The target was a 4'-phosphopantetheinyl transferase domain-containing protein from Allofrancisella.

Target sequence: MQNVYIFILATKNFTPIGIAKVLKDRFSIEISPNQKSFSNFIRYWVFSEYFKIKNPLFYVDDNNKPFLISSKDFKFSISHTTETVVIAVANNDIGIDVENINIKRKFLNVAERYFNERESQILRESSNLDKDFYTLWTLKEAQVKRNGLGIAYGFAEAKFSRNNRSWHSDNYPNDFFSFEKNEDIFSVCSKNIANKNISVFNIIEDFSFQEFKIA

Starting nanobody, numbered sequentially along the chain: QVQLQESGGGLVQAGGSLRLSCAASEHWSRIRVMGWFRQAPGKEREFVAAIILKSGNTYYADSVKGRFTISRDNAKRTQYLQMSSLKPEDTAVYYCAAVARRSTSGNKEYDYYWGQGTQVTVSS

The predicted pose of the binder on its target:
């Protein structure tokens, strides 16, 4: 597969009870109707309805991370905010992270704790600190999710620099793709993603897939 | 590297039975799920059955429920597919599959491992 597929769901357009009903009716899956049901829904719906895997089967490990059992070699990563759930799908190891730029934090204190000095200095000099912070954070999280190393070690290995408003990975220059939608920042990490076809879809209120062009 | 060795395929008349075996000679402790997929000529490979090695929980495709039984023997590092009431439409190459941790340290990702396949032919 030379494509990377990204599916986005705005949770405000749905209810947890409605999502749980679809899971029960279409997949015979019983889950509690809560905000976590959107992460369950998105993986079942996407693999069933887009990729045509009838009755998708997942192994869920002790950390509650699901793995698809399929003859097709799909890899995926899921991330969410309060109002957004996203899944990225590819044939290579893949990580995705999403953050809403309107969530205020002590950005420079967090940077001092988790980012290297070069990256922290870029943030101290930023004219748009919120956006730069969340862009860097999502890039690092996407890399950590792709390689499975965890924040403590993985953030130290995930090094970035900035040139003319663009962030660049020191070690993996072709492995990142970032975009914004509705004040959410998304970052995706997968081998050579810079040279792949990337398809982005919204899952809309009738559960159909509507392609979203990234300008 | 997880290595899977299948056995038990062959020719059988409709209504008959076969038992497929799949042994994992290396790295059994990394394996979490074992199962079977099948591929008939001109068709895509399809799911048949799976077993979670730790819990023993089993899963079946609708087309084989009630006729096929998957099991495992952890001491022998082997999983089995007992196929009964075989039909001509069960004719396919059957592939053993495993989902296993990529390594025992650091990296917590899983990979998919496949056997070479064994032919099952059900004559009418």
């Amino acid at each position: 597969m030379q494509n990377v597929y990204i599916f986005i769901l705005a949770t405000k357009n749905f209810t947890p009870i409605g999502i749980a009903k679809v899971l029960k009716d279409r997949f015979s899956i019983e889950i509690s109707p809560n905000q976590k049901s959107f992460s369950n829904f998105i993986r079942y719906w996407v693999f069933s309805e887009y990729f045509k895997i009838k009755n998708p089967l997942f192994y869920v490990d002790d950390n509650n991370k699901p793995f698809l059992i399929s003859s097709k070699d799909f890899k995926f990563s899921i991330s969410h905010t309060t109002e957004t759930v996203v899944i990225a799908v590819a044939n290579n190891d893949i990580g995705i992270d999403v953050e809403n730029i309107n969530i205020k934090r002590k950005f420079l204190n967090v940077a001092e704790r988790y980012f290297n000095e070069r990256e922290s200095q870029i943030l101290r000099e930023s004219s748009n600190l919120d956006k730069d912070f969340y862009t860097l954070w999502t890039l690092k999280e996407a890399q950590v999710k792709r390689n499975g190393l965890g924040i403590a070690y993985g953030f130290a290995e995930a090094k970035f620099s900035r040139n003319n408003r663009s962030w660049h990975s020191d070690n993996y220059p072709n492995d990142f793709f970032s975009f914004e939608k509705n004040e959410d920042i998304f970052s995706v990490c997968s081998k050579n993603i810079a040279n792949k076809n990337i398809s982005v879809f919204n899952i809309i209120e009738d559960f159909s897939f509507q392609e979203f062009k990234i300008a | 590297q997880v290595q899977l060795q299948e056995s038990g395929g062959g020719l059988v008349q409709a209504g008959g039975s076969l038992r497929l075996s799949c042994a994992a000679s290396e790295h059994w402790s990394r394996i979490r799920v074992m199962g079977w997929f099948r591929q008939a000529p001109g068709k895509e490979r399809e799911f048949v059955a799976a077993i979670i090695l730790k819990s023993g929980n089993t899963y079946y495709a609708d087309s084989v429920k009630g006729r096929f039984t998957i099991s495992r023997d952890n001491a022998k590092r082997t999983q089995y597919l007992q196929m009964s009431s075989l039909k001509p439409e069960d004719t396919a190459v059957y592939y053993c599959a495993a989902v296993a941790r990529r390594s025992t340290s650091g990296n917590k990702e899983y990979d998919y491992y496949w056997g070479q396949g064994t032919q099952v032919t059900v004559s009418s």

All structures and binding outcomes here were computed, and none was checked by experiment.

The first variant made four changes to the binder: Arg32Gly, Ile52Ser, Arg102Lys and Tyr110Leu. Arg32, Ile52 and Tyr110 had surrounded target Tyr59, with Tyr110 also reaching target Asp61 and Phe67, while Arg102 paired with target Asp93. By the model, this variant was less likely to bind than the start. Lys102 kept the salt bridge and Leu110 still met both rings, but Gly32 and Ser52 hardly reached target Tyr59. Uncovering that ring may have contributed.

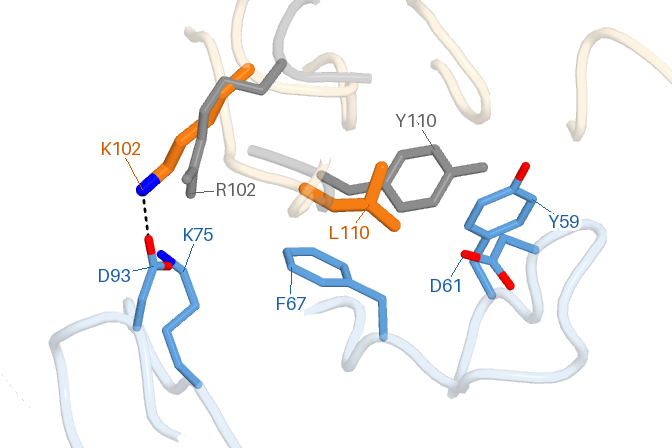
Tyr110Leu and Arg102Lys, old side chains gray and new ones orange, with target Tyr59, Phe67 and Asp93 in blue. The close-ups each come from a single predicted structure, whose polar contacts are dashed; the text counts only contacts that most of the models share.

Tyr110Asp alone replaced the CDR3 ring that lay against target Tyr59, Asp61 and Phe67. Predicted binding became far less likely, and the binder could not be placed reliably. A carboxylate probably suited neither the two aromatic rings nor the neighbouring acid.

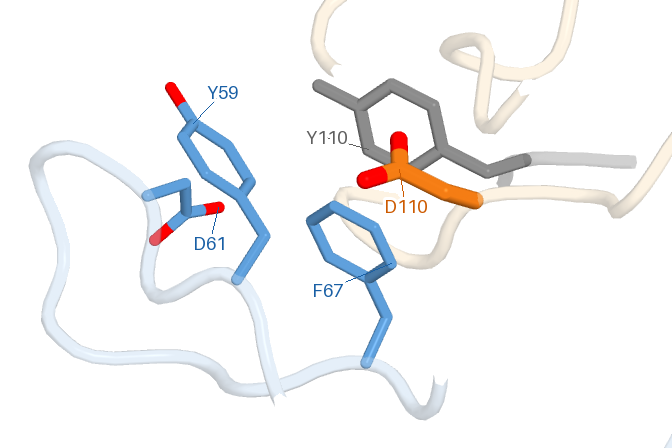
Tyr110Asp beside target Tyr59, Asp61 and Phe67.

Next, Tyr59Thr changed the binder's own Tyr59, which rested on target Leu57 from CDR2. The model judged this less likely to bind than the start. Threonine still touched the leucine, though perhaps with less surface than a ring offered.

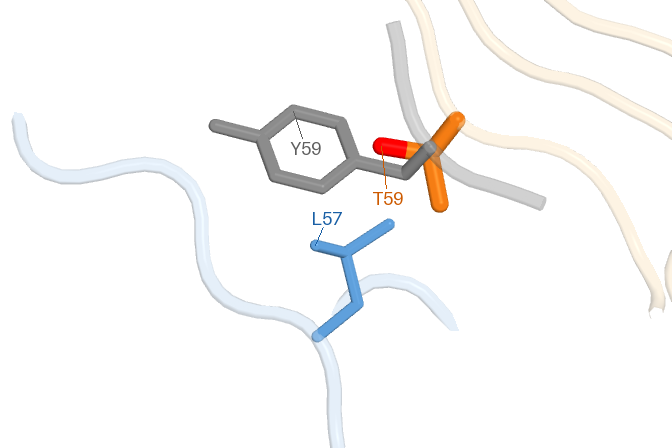
Binder Tyr59Thr beside target Leu57.

Val99Trp, Asn107Ser and Tyr112Trp came together in CDR3. Val99 and Asn107 had only grazed target Ile69 and Asn147, respectively, while Tyr112 lay on target Leu68 and hydrogen-bonded to its backbone. More likely to bind by the model, this variant became the running best. Trp99 reached target Tyr59, Phe67 and Lys75, and Trp112 met target Ile69 and Lys72. Added nonpolar contact may have helped, but no single change could take the credit.

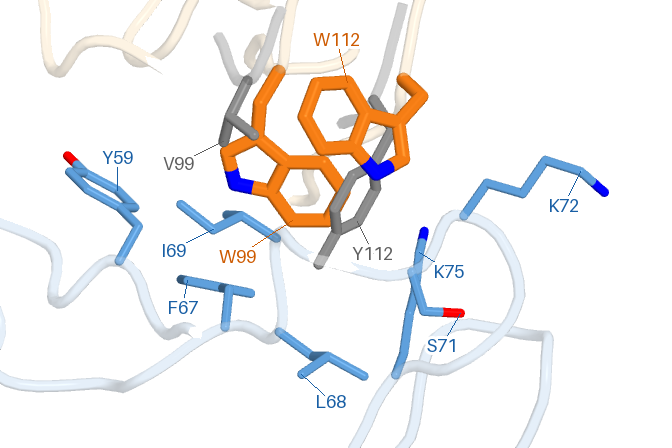
Tyr112Trp and Val99Trp among target Tyr59, Phe67, Ile69, Lys72 and Lys75.

Trp99Val then took that tryptophan away from target Tyr59, Phe67 and Lys75. The predicted likelihood of binding rose, giving a new running best with only Asn107Ser and Tyr112Trp carried forward. Val99 touched target Phe67, and binder Glu109 regained its original salt bridge to target Lys65. The smaller residue may have let the loop settle better.

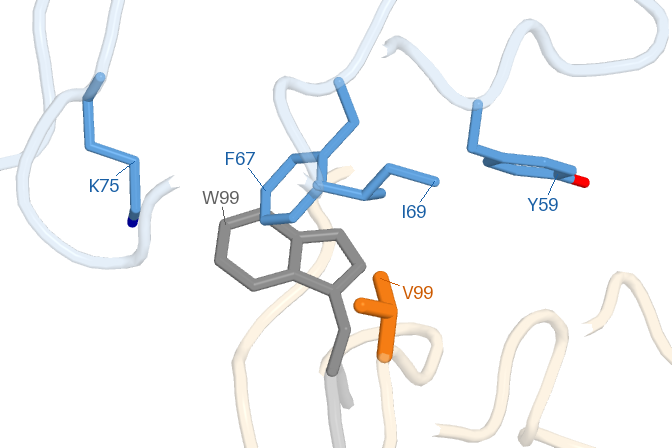
Trp99Val near target Tyr59, Phe67 and Lys75.

Ala50Gly, Tyr59Trp and Tyr110Trp followed. Binder Ala50 had brushed target Ile69, binder Tyr59 had covered target Leu57, and Tyr110 had both met the target's two rings and hydrogen-bonded to its Asp61. This combination was modelled as less likely to bind. Both tryptophans kept their neighbours, but that hydrogen bond disappeared and binder Phe47 left target Leu57 and Ser70, possibly displaced by the added bulk.

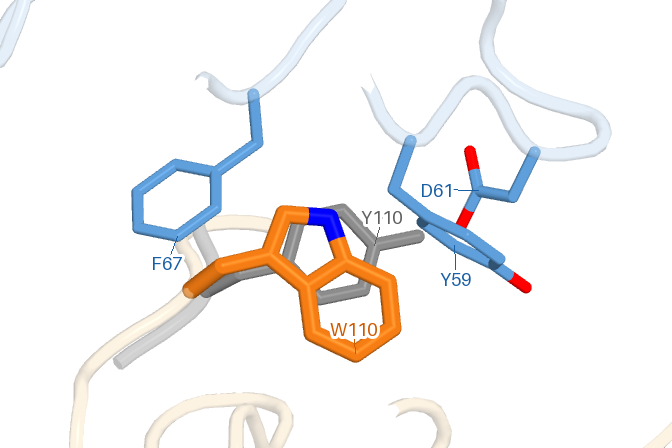
Tyr110Trp with target Tyr59, Asp61 and Phe67.

Asp111Tyr replaced an acid that bridged to target Lys75 while sitting near the like charge of target Asp93. Binding was less likely, by the model. Tyr111 hydrogen-bonded to Asp93, but the bridge to Lys75 was gone, as was that between binder Arg102 and Asp93. Those charge pairs were apparently worth more than relief from repulsion.

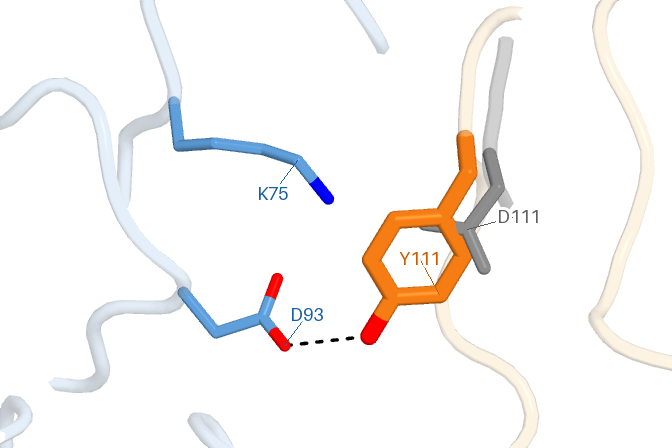
Asp111Tyr with target Lys75 and Asp93.

Another variant combined Val33His, Lys54Pro, Ser107Pro and Glu109Val. Val33 had touched target Tyr59, Lys54 had skimmed target Asp62, Ser107 had hydrogen-bonded to the backbone of target Asn147, and Glu109 had paired with target Lys65. The model found it far less likely to bind and gave no dependable placement. Lost polar partners or loops constrained by proline could have been responsible.

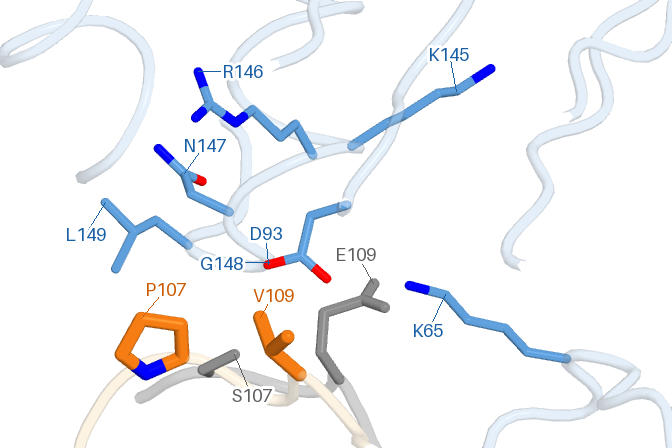
Glu109Val and Ser107Pro near target Lys65, Asn147 and Gly148.

Arg32Ile, Lys54Tyr and Glu109Tyr altered the binder's contact with target Tyr59, its glancing approach to target Asp62 and its salt bridge to target Lys65. The computed chance of binding fell steeply. Yet Tyr109 made extensive contacts, including hydrogen bonds to target Lys65 and the backbone of Ile94, Lys145 and Arg146. Meanwhile binder Asp111 lost target Lys75, so accommodating the ring may have disturbed its neighbours.

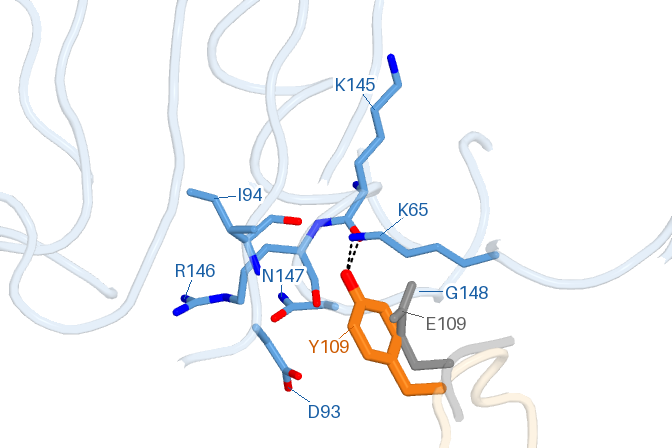
Glu109Tyr among target Lys65, Ile94, Lys145 and Arg146.

Tyr59His, Ser105Lys and Tyr110Met changed binder residues that respectively lay on target Leu57, grazed target Leu149, and met target Tyr59, Asp61 and Phe67. The model rated binding about equally likely, and the running best stayed. His59 kept the leucine contact, Lys105 remained peripheral, and Met110 covered both rings without Asp61, suggesting that nonpolar contact mattered most there.

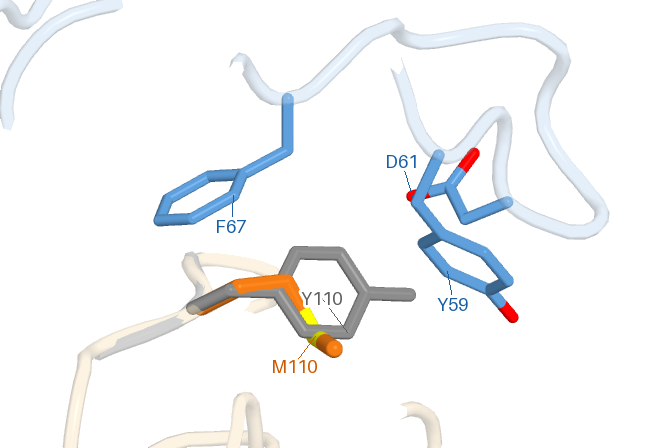
Tyr110Met beside target Tyr59, Asp61 and Phe67.

Then came Arg32Met, Val99Leu and Trp112Tyr. Arg32 had leaned on target Tyr59, Val99 on target Phe67, and Trp112 on target Phe67, Ile69 and Lys72. This set was predicted to be less likely to bind. Met32 and Leu99 kept their partners, but Tyr112 exchanged packing against Phe67 and Ile69 for a backbone hydrogen bond, and binder Glu109 lost its salt bridge. Either loss might have mattered.

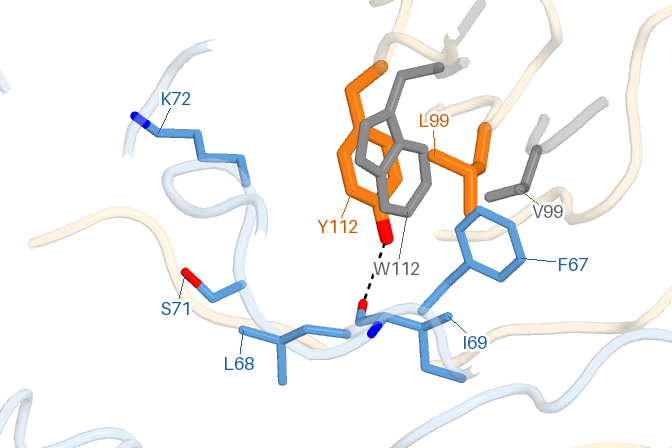
Trp112Tyr and Val99Leu near target Phe67, Ile69 and Lys72.

Arg32Leu changed only the CDR1 residue lying against target Tyr59. It made binding less likely in the model. Leucine scarcely reached the ring, and binder Glu109 again parted from target Lys65. Arginine's long side chain probably fitted this spot better.

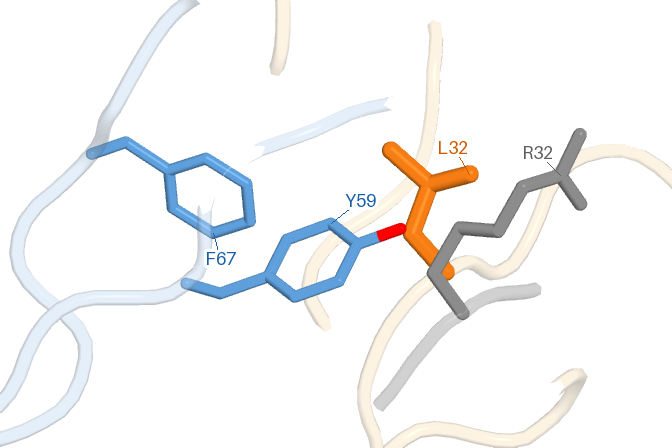
Arg32Leu near target Tyr59 and Phe67.

Ser107Thr added a methyl group to the serine that hydrogen-bonded to the backbone of target Asn147. By the model, the variant was less likely to bind. Threonine only skimmed target Asn147 through Leu149 and made no such bond, perhaps because branching turned its hydroxyl away.

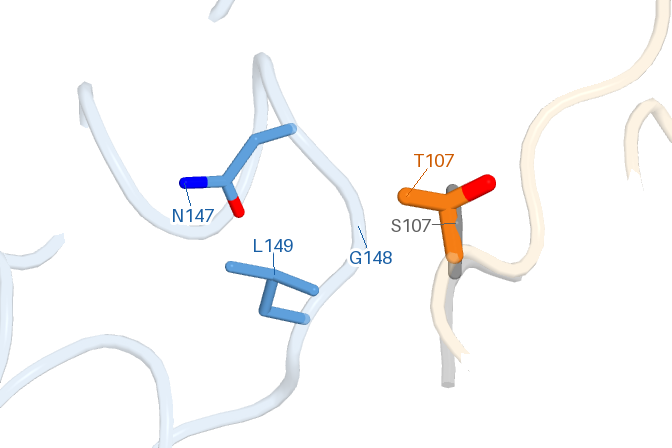
Ser107Thr beside target Asn147, Gly148 and Leu149.

Val99Glu, Ser105Ile and Lys108Arg were tried together. Val99 had contacted target Phe67, Ser105 had brushed target Leu149, and Lys108 had shared a backbone hydrogen bond with target Gly148. Binding came out far less likely in the prediction, with no trustworthy arrangement of the complex. Burying a charge against Phe67 was a plausible cause, though it was not isolated.

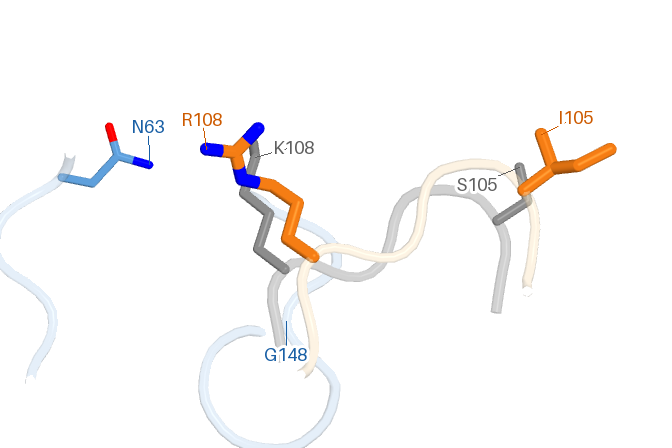
Lys108Arg and Ser105Ile laid onto the earlier design's pose, with target Asn63 and Gly148.

Trp112Arg replaced the indole spanning target Phe67, Ile69 and Lys72. The modelled likelihood of binding dropped. Arginine kept Phe67 and hydrogen-bonded to the backbone of target Leu68 and Ser71, which seemingly did not make up for losing a broad nonpolar face.

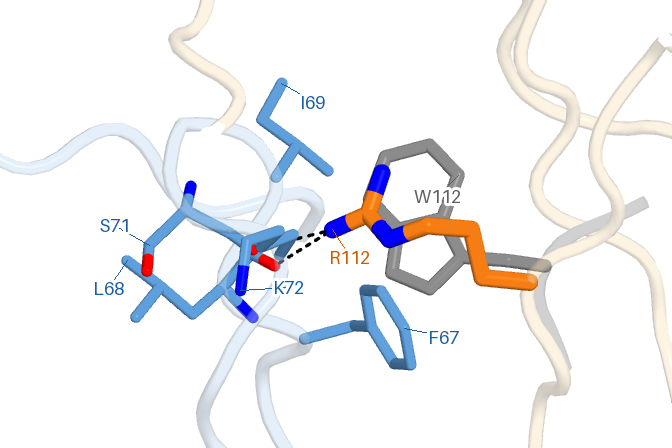
Trp112Arg among target Phe67, Leu68, Ile69, Ser71 and Lys72.

Arg32Lys, Val33Leu and Gly106Ser changed two binder residues resting on target Tyr59 and a glycine at the edge of target Gly148 and Leu149. The model considered the result less likely to bind. Lys32 hardly met the tyrosine, Leu33 moved to target Ile69, and Ser106 stayed marginal. Thinner cover of target Tyr59 may have hurt, as may contacts lost at target Leu57 and Lys65.

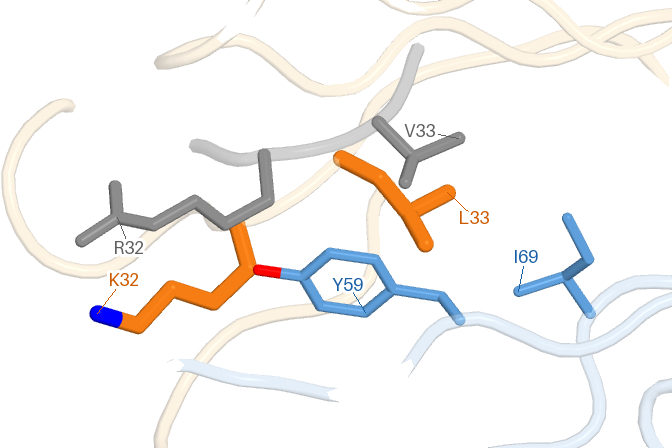
Val33Leu and Arg32Lys with target Tyr59 and Ile69.

Arg32Glu, Tyr59Val, Ser105Pro and Glu109Gln altered the binder's contacts with target Tyr59, Leu57, Leu149 (a faint one) and Lys65, respectively. Compared with the running best, predicted binding was less likely. All four partners were retained, with Glu32 hydrogen-bonding to target Tyr59, and Gln109 to target Lys65 and the Arg146 backbone. The contacts did not explain the decline.

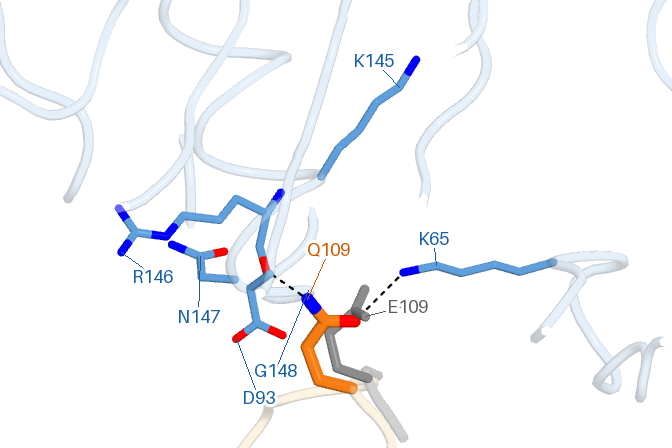
Glu109Gln near target Lys65, Arg146, Asn147 and Gly148.

Ser29Asp and Met34Leu, at CDR1 positions with no lasting target contact, were combined with Glu109Asn and Tyr110Leu. Glu109 had bridged to target Lys65, and Tyr110 had met target Tyr59, Asp61 and Phe67. This variant was more likely to bind, by the model, and became the running best. Asn109 hydrogen-bonded to Lys65 and the backbone of target Arg146, Leu110 covered both rings, and binder Asp111 no longer sat close to target Asp93. Reduced repulsion may have helped, although the four changes were not separated.

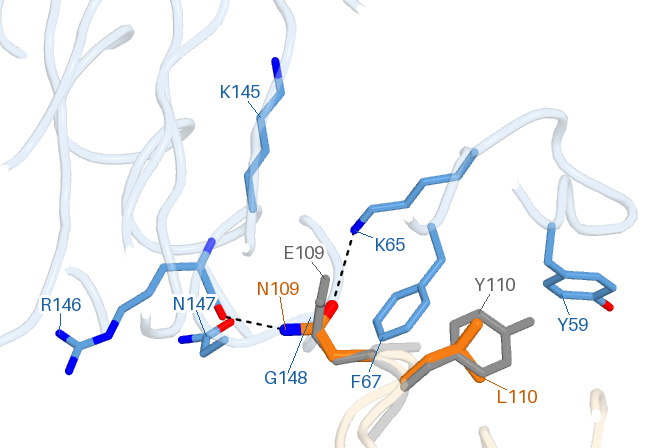
Glu109Asn and Tyr110Leu with target Tyr59, Lys65, Phe67 and Arg146.

That design was the best overall, and the model made it far more likely to bind than the start. It carried Ser29Asp, Met34Leu, Asn107Ser, Glu109Asn, Tyr110Leu and Tyr112Trp.

Final sequence: QVQLQESGGGLVQAGGSLRLSCAASEHWDRIRVLGWFRQAPGKEREFVAAIILKSGNTYYADSVKGRFTISRDNAKRTQYLQMSSLKPEDTAVYYCAAVARRSTSGSKNLDWYWGQGTQVTVSS

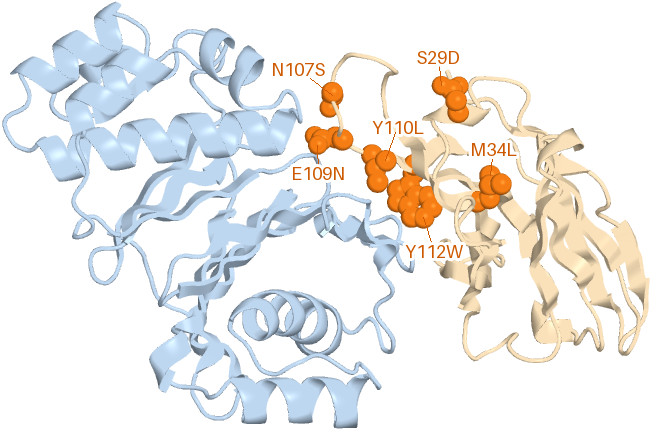
The final complex, target pale blue and binder pale orange, with side chains differing from the start as orange spheres.

Overall, the predictions favored nonpolar cover for the target's Tyr59, Phe67 and Ile69. Binder Arg32, Val33 and Ile52 gathered around the tyrosine, an uncharged, hydrophobic residue such as Leu110 spanned both rings, compact Val99 met Phe67, and broad Trp112 stretched from Phe67 to Ile69 and Lys72. The binder's aromatic Phe47 and Tyr59 covered target Leu57.

Around that patch, the predictions favored well-placed polar groups: binder Ser107 and the Lys108 backbone against the target backbone at Asn147 and Gly148, a modest-sized partner for target Lys65 at binder position 109, and salt bridges from binder Arg102 and Asp111 to target Asp93 and Lys75. They disfavored aspartate at binder position 110, tryptophan at 99, tyrosine at 111, arginine at 112, leucine at 32 and threonine at 59 or 107. Extra contacts alone were a poor guide, especially when they came at the cost of existing ones.